# Swapping side chains on a TolC minibinder

The target is outer membrane protein TolC from *Rhabdobacter roseus*.

Target sequence: MSSNPYLRLARQELLIASRSTDLEKTTLLPQFKVGYLNQSLIGDYRRNGADVFYGAGKRFHSVEAGLAIPIFRGASKARIEAGRISEELARNQLAVAEIQLGTQLRQAVRAYQATEQSLTLYEEQNLPLAGEIRAKATLAYEAGEIGYLEFAQALNRALDIQSRYLDLLDEHNRVVIEIEFLLGQ

Starting minibinder: RKLIKKLRKMIKKSRKSIKKLKKLQKKQNKNSSKKSKKSLSKQPKKIARKLIKLFKKNEEKIQQLIKER

Computed backbone of the complex, before any changes:
Amino acid sequence: MSSNPYLRLARQELLIASRSTDLEKTTLLPQFKVGYLNQSLIGDYRRNGADVFYGAGKRFHSVEAGLAIPIFRGASKARIEAGRISEELARNQLAVAEIQLGTQLRQAVRAYQATEQSLTLYEEQNLPLAGEIRAKATLAYEAGEIGYLEFAQALNRALDIQSRYLDLLDEHNRVVIEIEFLLGQ
Amino acid sequence: RKLIKKLRKMIKKSRKSIKKLKKLQKKQNKNSSKKSKKSLSKQPKKIARKLIKLFKKNEEKIQQLIKER
Repeated sequence: MSSNPYLRLARQELLIASRSTDLEKTTLLPQFKVGYLNQSLIGDYRRNGADVFYGAGKRFHSVEAGLAIPIFRGASKARIEAGRISEELARNQLAVAEIQLGTQLRQAVRAYQATEQSLTLYEEQNLPLAGEIRAKATLAYEAGEIGYLEFAQALNRALDIQSRYLDLLDEHNRVVIEIEFLLGQ
Repeated sequence: RKLIKKLRKMIKKSRKSIKKLKKLQKKQNKNSSKKSKKSLSKQPKKIARKLIKLFKKNEEKIQQLIKER
């Protein structure tokens, strides 16, 4: 069941939604790291001089405070919540896919059992009956006890039995293929 | 599968032969001529023999299918 391509696709979509939510959560963390890195990389050394050092020292403190967090807090929360809703949707879709696959498999197994029972009945009872009908009609026609219309009608009944057996065999084969597909074969 | 398709074709041929026999019965009931009556009698026997052969072939192929199942 876990090998079914439809179920694999639904699981992959849930994983993508989960990773997208995790990515949105990291938008809260990189903002703090970028501000700290700017303080570390913008050394007073670039301007080279005491005056530049003295002015740059005060600018470093102001830049650090100006990169503070509150501007994007509402937008980040909205994106995280949207990601949670998308993840829940993907989980619900996976649950629906699992229920649908299970229902299809149960129906296929019931069809397999029903056609197997019908095939066995035909092989043990109806096909021998068709052969008996043919044999008796042939003997009666050759003996002149029935006309060719009665002979033809008897053979038509026997042919109906053979045709129904072939229909059952076709259905049984289709059901076997369906079960193999549902199990990932 | 190919064996099943062959069996279905043979069943269709058998049903066509049965329809021919039914048509010949209607013609025989209307004809009073001895020559026509004899010709119609020989055709049904020929068709009936073909039906018996086809049905026996169907039975053999069905037994093959039962063994393969």

All structures and binding effects here are predictions from modelled interfaces, not measurements.

## Round 1: F55R

F55R scores far below the starting design. In the binder's second helix, F55 lies against target L155, A158, L159, Q162 and R134. With arginine, no reliable binding arrangement emerges, plausibly because it brings positive charge into a largely nonpolar patch beside R134. The start remains the working design.

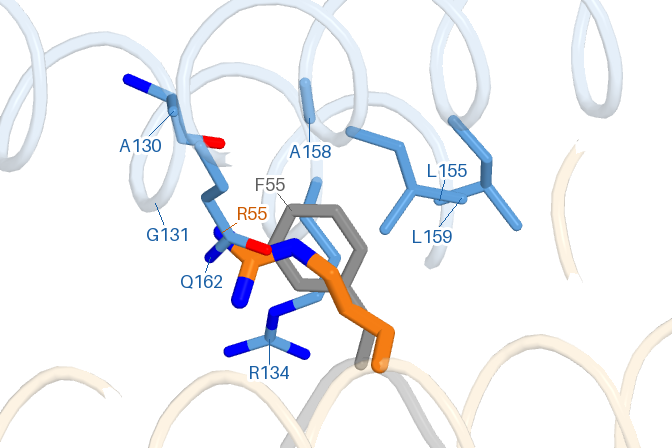
F55R near target R134, L155 and L159, with the old side chain gray, the new one orange and target residues blue. Only one of the repeated predictions is pictured each time, with dashes for its possible hydrogen bonds; the text goes by what most predictions agree on, which may be fewer bonds.

## Round 2: L21Y

The predicted effect of L21Y is negative, and the swap is dropped. L21, in the binder's first helix, rests against target Y148 and A152. The variant cannot be docked with confidence; a rigid, polar-tipped ring may fit poorly in leucine's space.

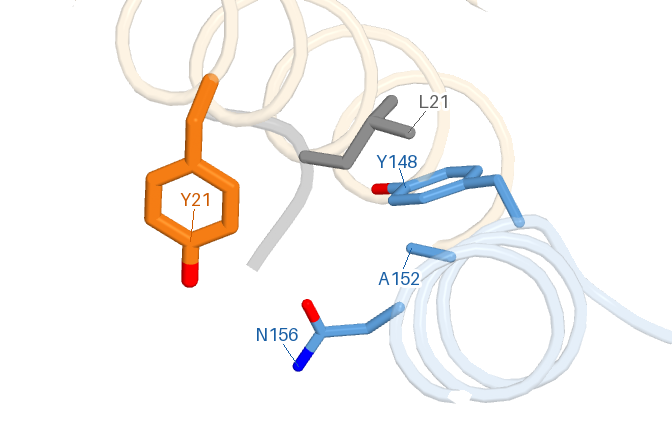
L21Y, overlaid on the earlier pose, near target Y148 and A152.

## Round 3: P44A+I52A

P44A+I52A ranks about level with the working design and is not kept. In the second helix, A44 touches target Y148 as proline did. A52 only grazes target F151, whereas isoleucine covered both F151 and T138. Binder K56 also loses its proximity to the like-charged target R134, which might offset the lost packing.

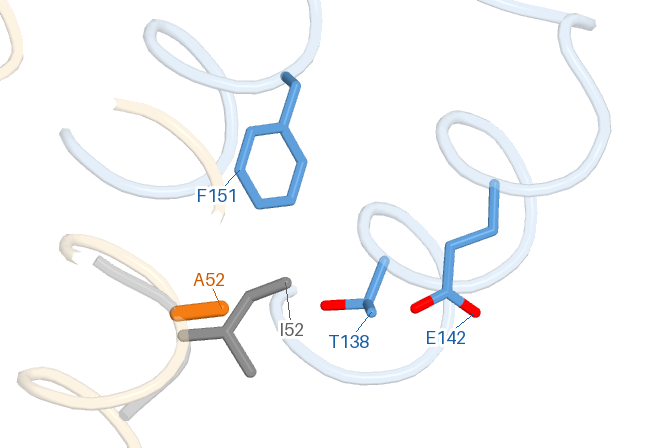
I52A beside target T138, E142 and F151.

## Round 4: R15K+I62L

R15K+I62L leaves predicted binding essentially unchanged, so the working design stays. Lysine preserves both roles of binder R15: nonpolar contact with target L159 and a salt bridge to D160. Binder L62 keeps target Q162 and Y165 but loses L127. Together, these conservative swaps appear tolerated.

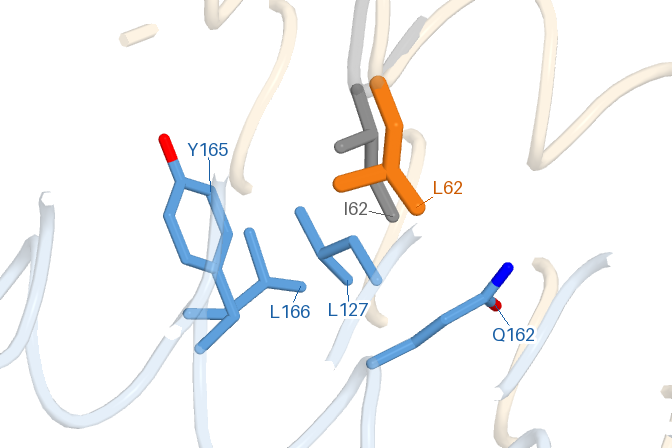
I62L among target L127, Q162, Y165 and L166.

## Round 5: P44Y

P44Y scores about the same as the working design and is set aside. Tyrosine still meets target Y148, while binder Q28 loses its hydrogen bond to that residue and binder F55 loses target L155. With alanine also tolerated, position 44 seems undemanding about size.

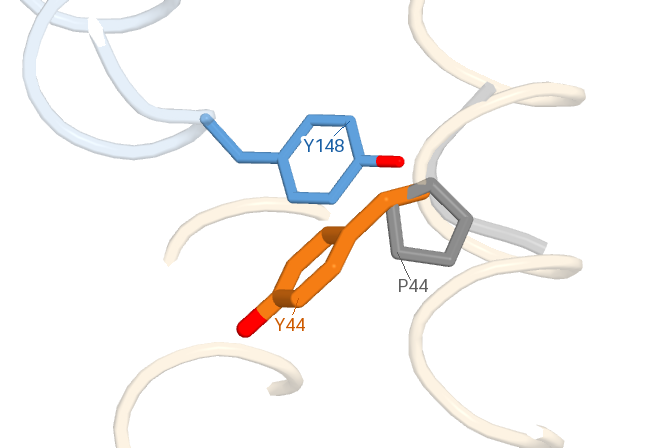
P44Y next to target Y148.

## Round 6: I4V+L24E

I4V+L24E is predicted to bind worse and is discarded. In the first helix, I4 contacts target L169, and L24 has a backbone hydrogen bond with target Y148. The variant's placement is uncertain. Valine's shorter reach or glutamate's charge could be responsible, but the pair cannot be separated.

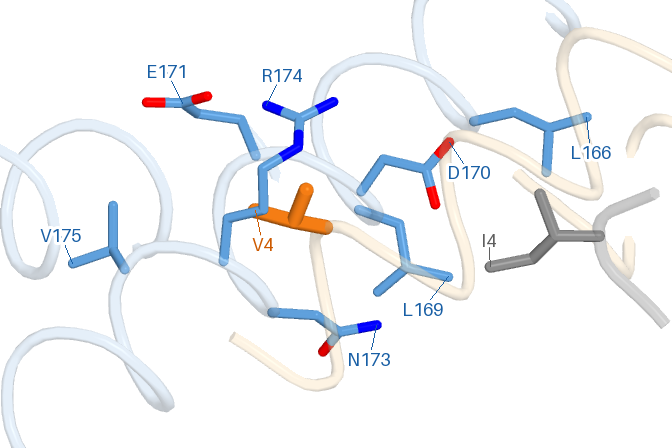
I4V, overlaid on the earlier pose, near target L166, L169 and D170.

## Round 7: L65G

L65G ranks worse, leaving the working design as it was. L65, late in the second helix, leans on target L169, and the glycine variant has no dependable pose. Glycine removes the nonpolar side chain and tends to loosen helices; either could matter.

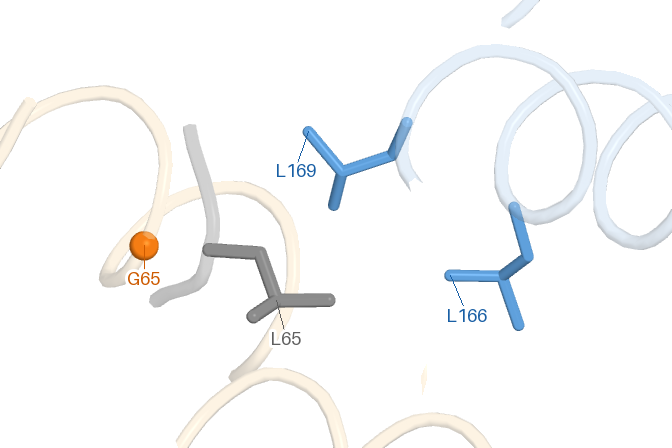
L65G opposite target L166 and L169.

## Round 8: R8W+R69W

R8W+R69W is expected to hurt and is not adopted. Binder R8 forms salt bridges with target D167 and D170, lies along L166 and hydrogen-bonds to its backbone. The binder's terminal R69 pairs with target E116 and E123 and touches L119. The model cannot place the variant confidently, perhaps because tryptophan cannot supply the charge that complements these acidic patches.

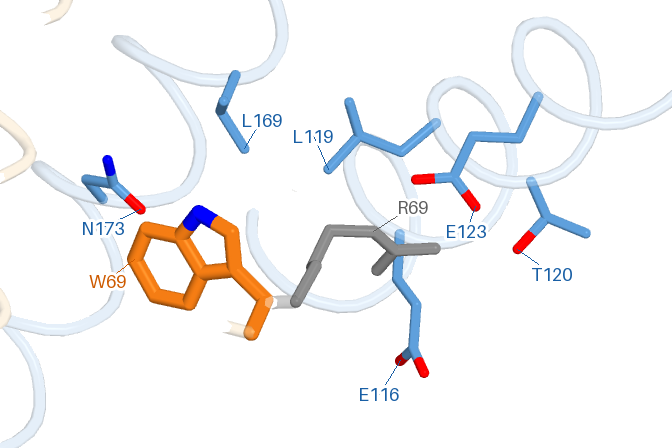
R69W near target E116, L119 and E123.

## Round 9: I4M+Q25N

I4M+Q25N scores above the working design and replaces it. Binder M4 keeps target L169 and also reaches L166. Binder N25 retains contact with target Y148 and L149, including the backbone hydrogen bond with Y148, but loses glutamine's other hydrogen bond to it. Methionine's longer, flexible chain is a plausible source of the gain, though neither swap is tested alone.

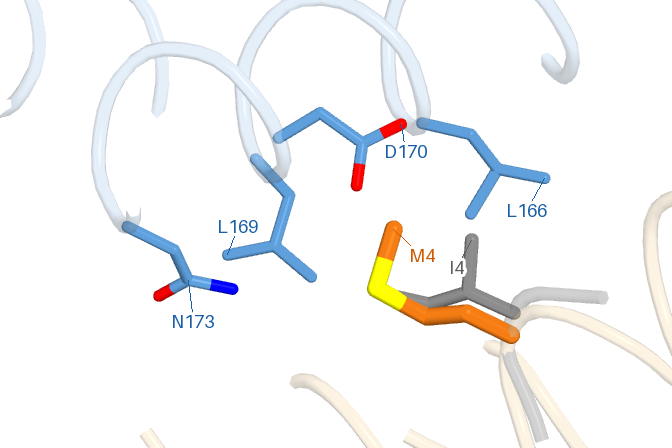
I4M beside target L166, L169 and D170.

## Round 10: A48V

With A48V, the design is predicted to bind far better, and the swap is carried forward. Valine, in the second helix, faces the same target rings as alanine, Y141 and F151, and its extra methyl groups probably fill that space more snugly. Contacts also appear elsewhere: binder I11 with target S163, binder L51 with target F151, and binder F55 with target A130. The whole interface may be seating better.

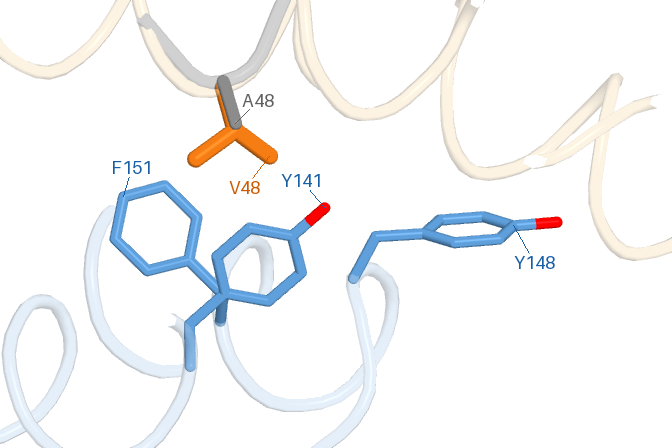
A48V among target Y141, Y148 and F151.

## Round 11: R15T+I18W

R15T+I18W ranks far worse and is dropped. In the working design, binder R15 hydrogen-bonds to target N156 and pairs with D160, while binder I18 sits against target A152 and N156. No trustworthy pose emerges for the variant. Threonine cannot make the salt bridge that lysine preserved, and tryptophan may crowd the target helix; their separate effects are unknown.

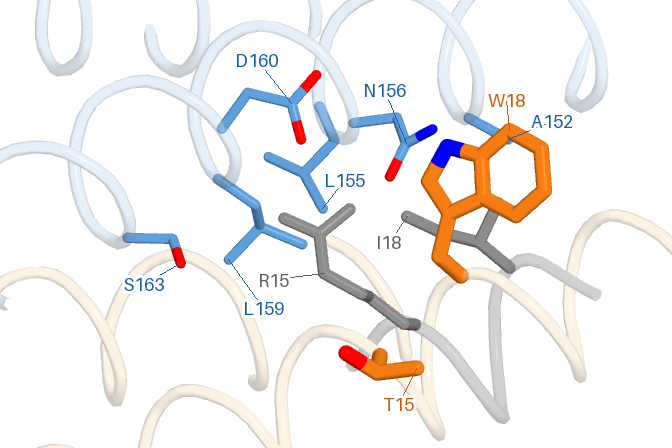
I18W and R15T, overlaid on the earlier pose, near target A152, N156 and D160.

## Round 12: L7D+E59W

The predicted effect of L7D+E59W is strongly negative, so the working design stands. Binder position 7 trades nonpolar contact with target L166 for a faint brush with N173. Binder W59 touches target L127 instead of forming glutamate's salt bridge to R134. The pose shifts: binder M4 loses target L166, L169 and D170, and binder R15 gains a salt bridge to target D170. Charge on a nonpolar patch and a lost charge pair could both contribute.

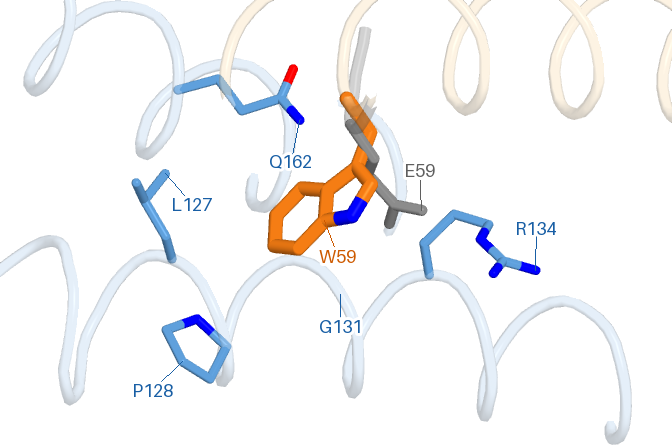
E59W near target L127, R134 and Q162.

## Round 13: R8H+E59D

R8H+E59D scores far below the working design and is not kept. Binder H8 still touches target L166 and hydrogen-bonds to D170, but arginine's salt bridges and its bond to the L166 backbone are gone. Binder D59 loses target R134 and only skims Q162, while binder I18 loses target A152. Aspartate keeps glutamate's charge, so reach seems to matter too.

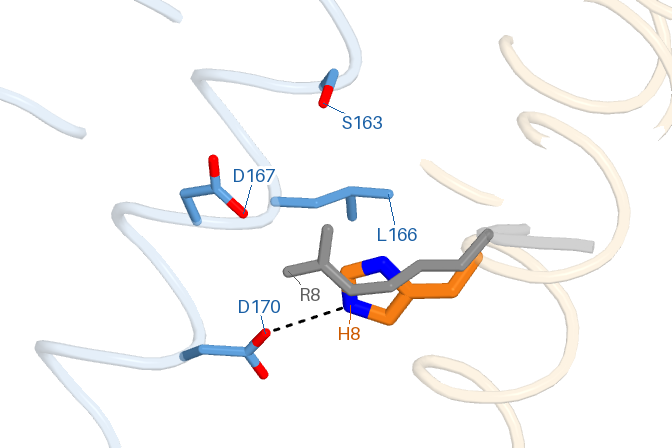
R8H facing target L166, D167 and D170.

## Round 14: S14T+L24M

S14T+L24M is expected to hurt, and the working design is retained. Binder T14 meets target L159 as serine did, and binder M24, like leucine in the working design, only grazes target Y148. Binder I11 exchanges target S163 for L166, and binder F55 loses target A130. These small shifts do not clearly explain the decline.

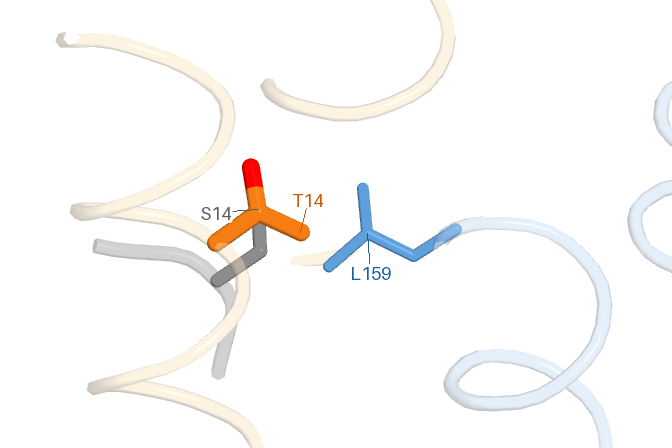
S14T against target L159.

## Round 15: F55M+N58I

F55M+N58I ranks better and becomes the working design. Binder M55 keeps target R134, L155 and L159 but gives up A130, A158 and Q162. Binder I58 loses asparagine's hydrogen bond to target Q162 and only brushes it and L159. Binder L51 also loses target F151. The contacts do not explain the gain, and neither swap can take sole credit, though methionine, unlike arginine, keeps position 55 nonpolar.

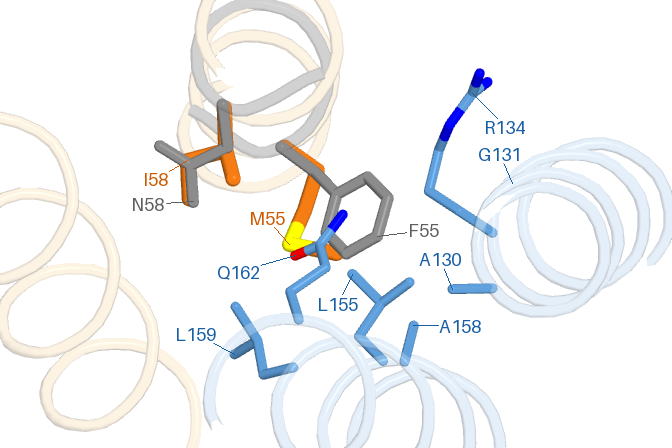
F55M and N58I near target R134, L155, L159 and Q162.

## What this target wants from a binder

The best design carries I4M+Q25N+A48V+F55M+N58I. It is predicted to bind far better than the start, with a confidently modelled interface.

Final sequence: RKLMKKLRKMIKKSRKSIKKLKKLNKKQNKNSSKKSKKSLSKQPKKIVRKLIKLMKKIEEKIQQLIKER

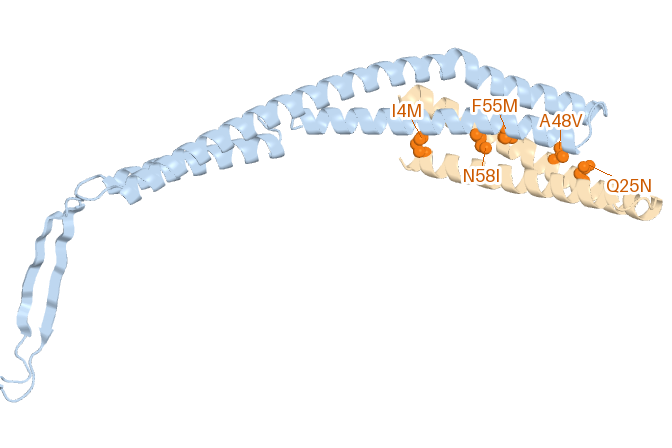
The whole final complex, with the target pale blue, the binder pale orange and side chains that differ from the start as orange spheres.

The predictions favor two helices laying well-fitted nonpolar side chains along the target's helical surface. Binder M4, L7 and L65 cover target L166 and L169, while binder I11, I18, L21 and M55 follow the stripe from target Y148 to L159. Valine at binder position 48, against target Y141 and F151, gives the clearest gain from a single swap.

Around this core, they favor long charged side chains: binder R8 for target D167 and D170, arginine or lysine at 15 for target D160, binder E59 for target R134, and binder R69 for target E116 and E123. This evidence comes from paired swaps, so individual contributions remain uncertain. Binder positions 44, 52 and 62 appear more forgiving.

The predictions argue against arginine at binder position 55, tyrosine at 21 and glycine at 65. Less certainly, they discourage aspartate at 7, tryptophan at 18, and shortening or neutralizing the side chains that form salt bridges.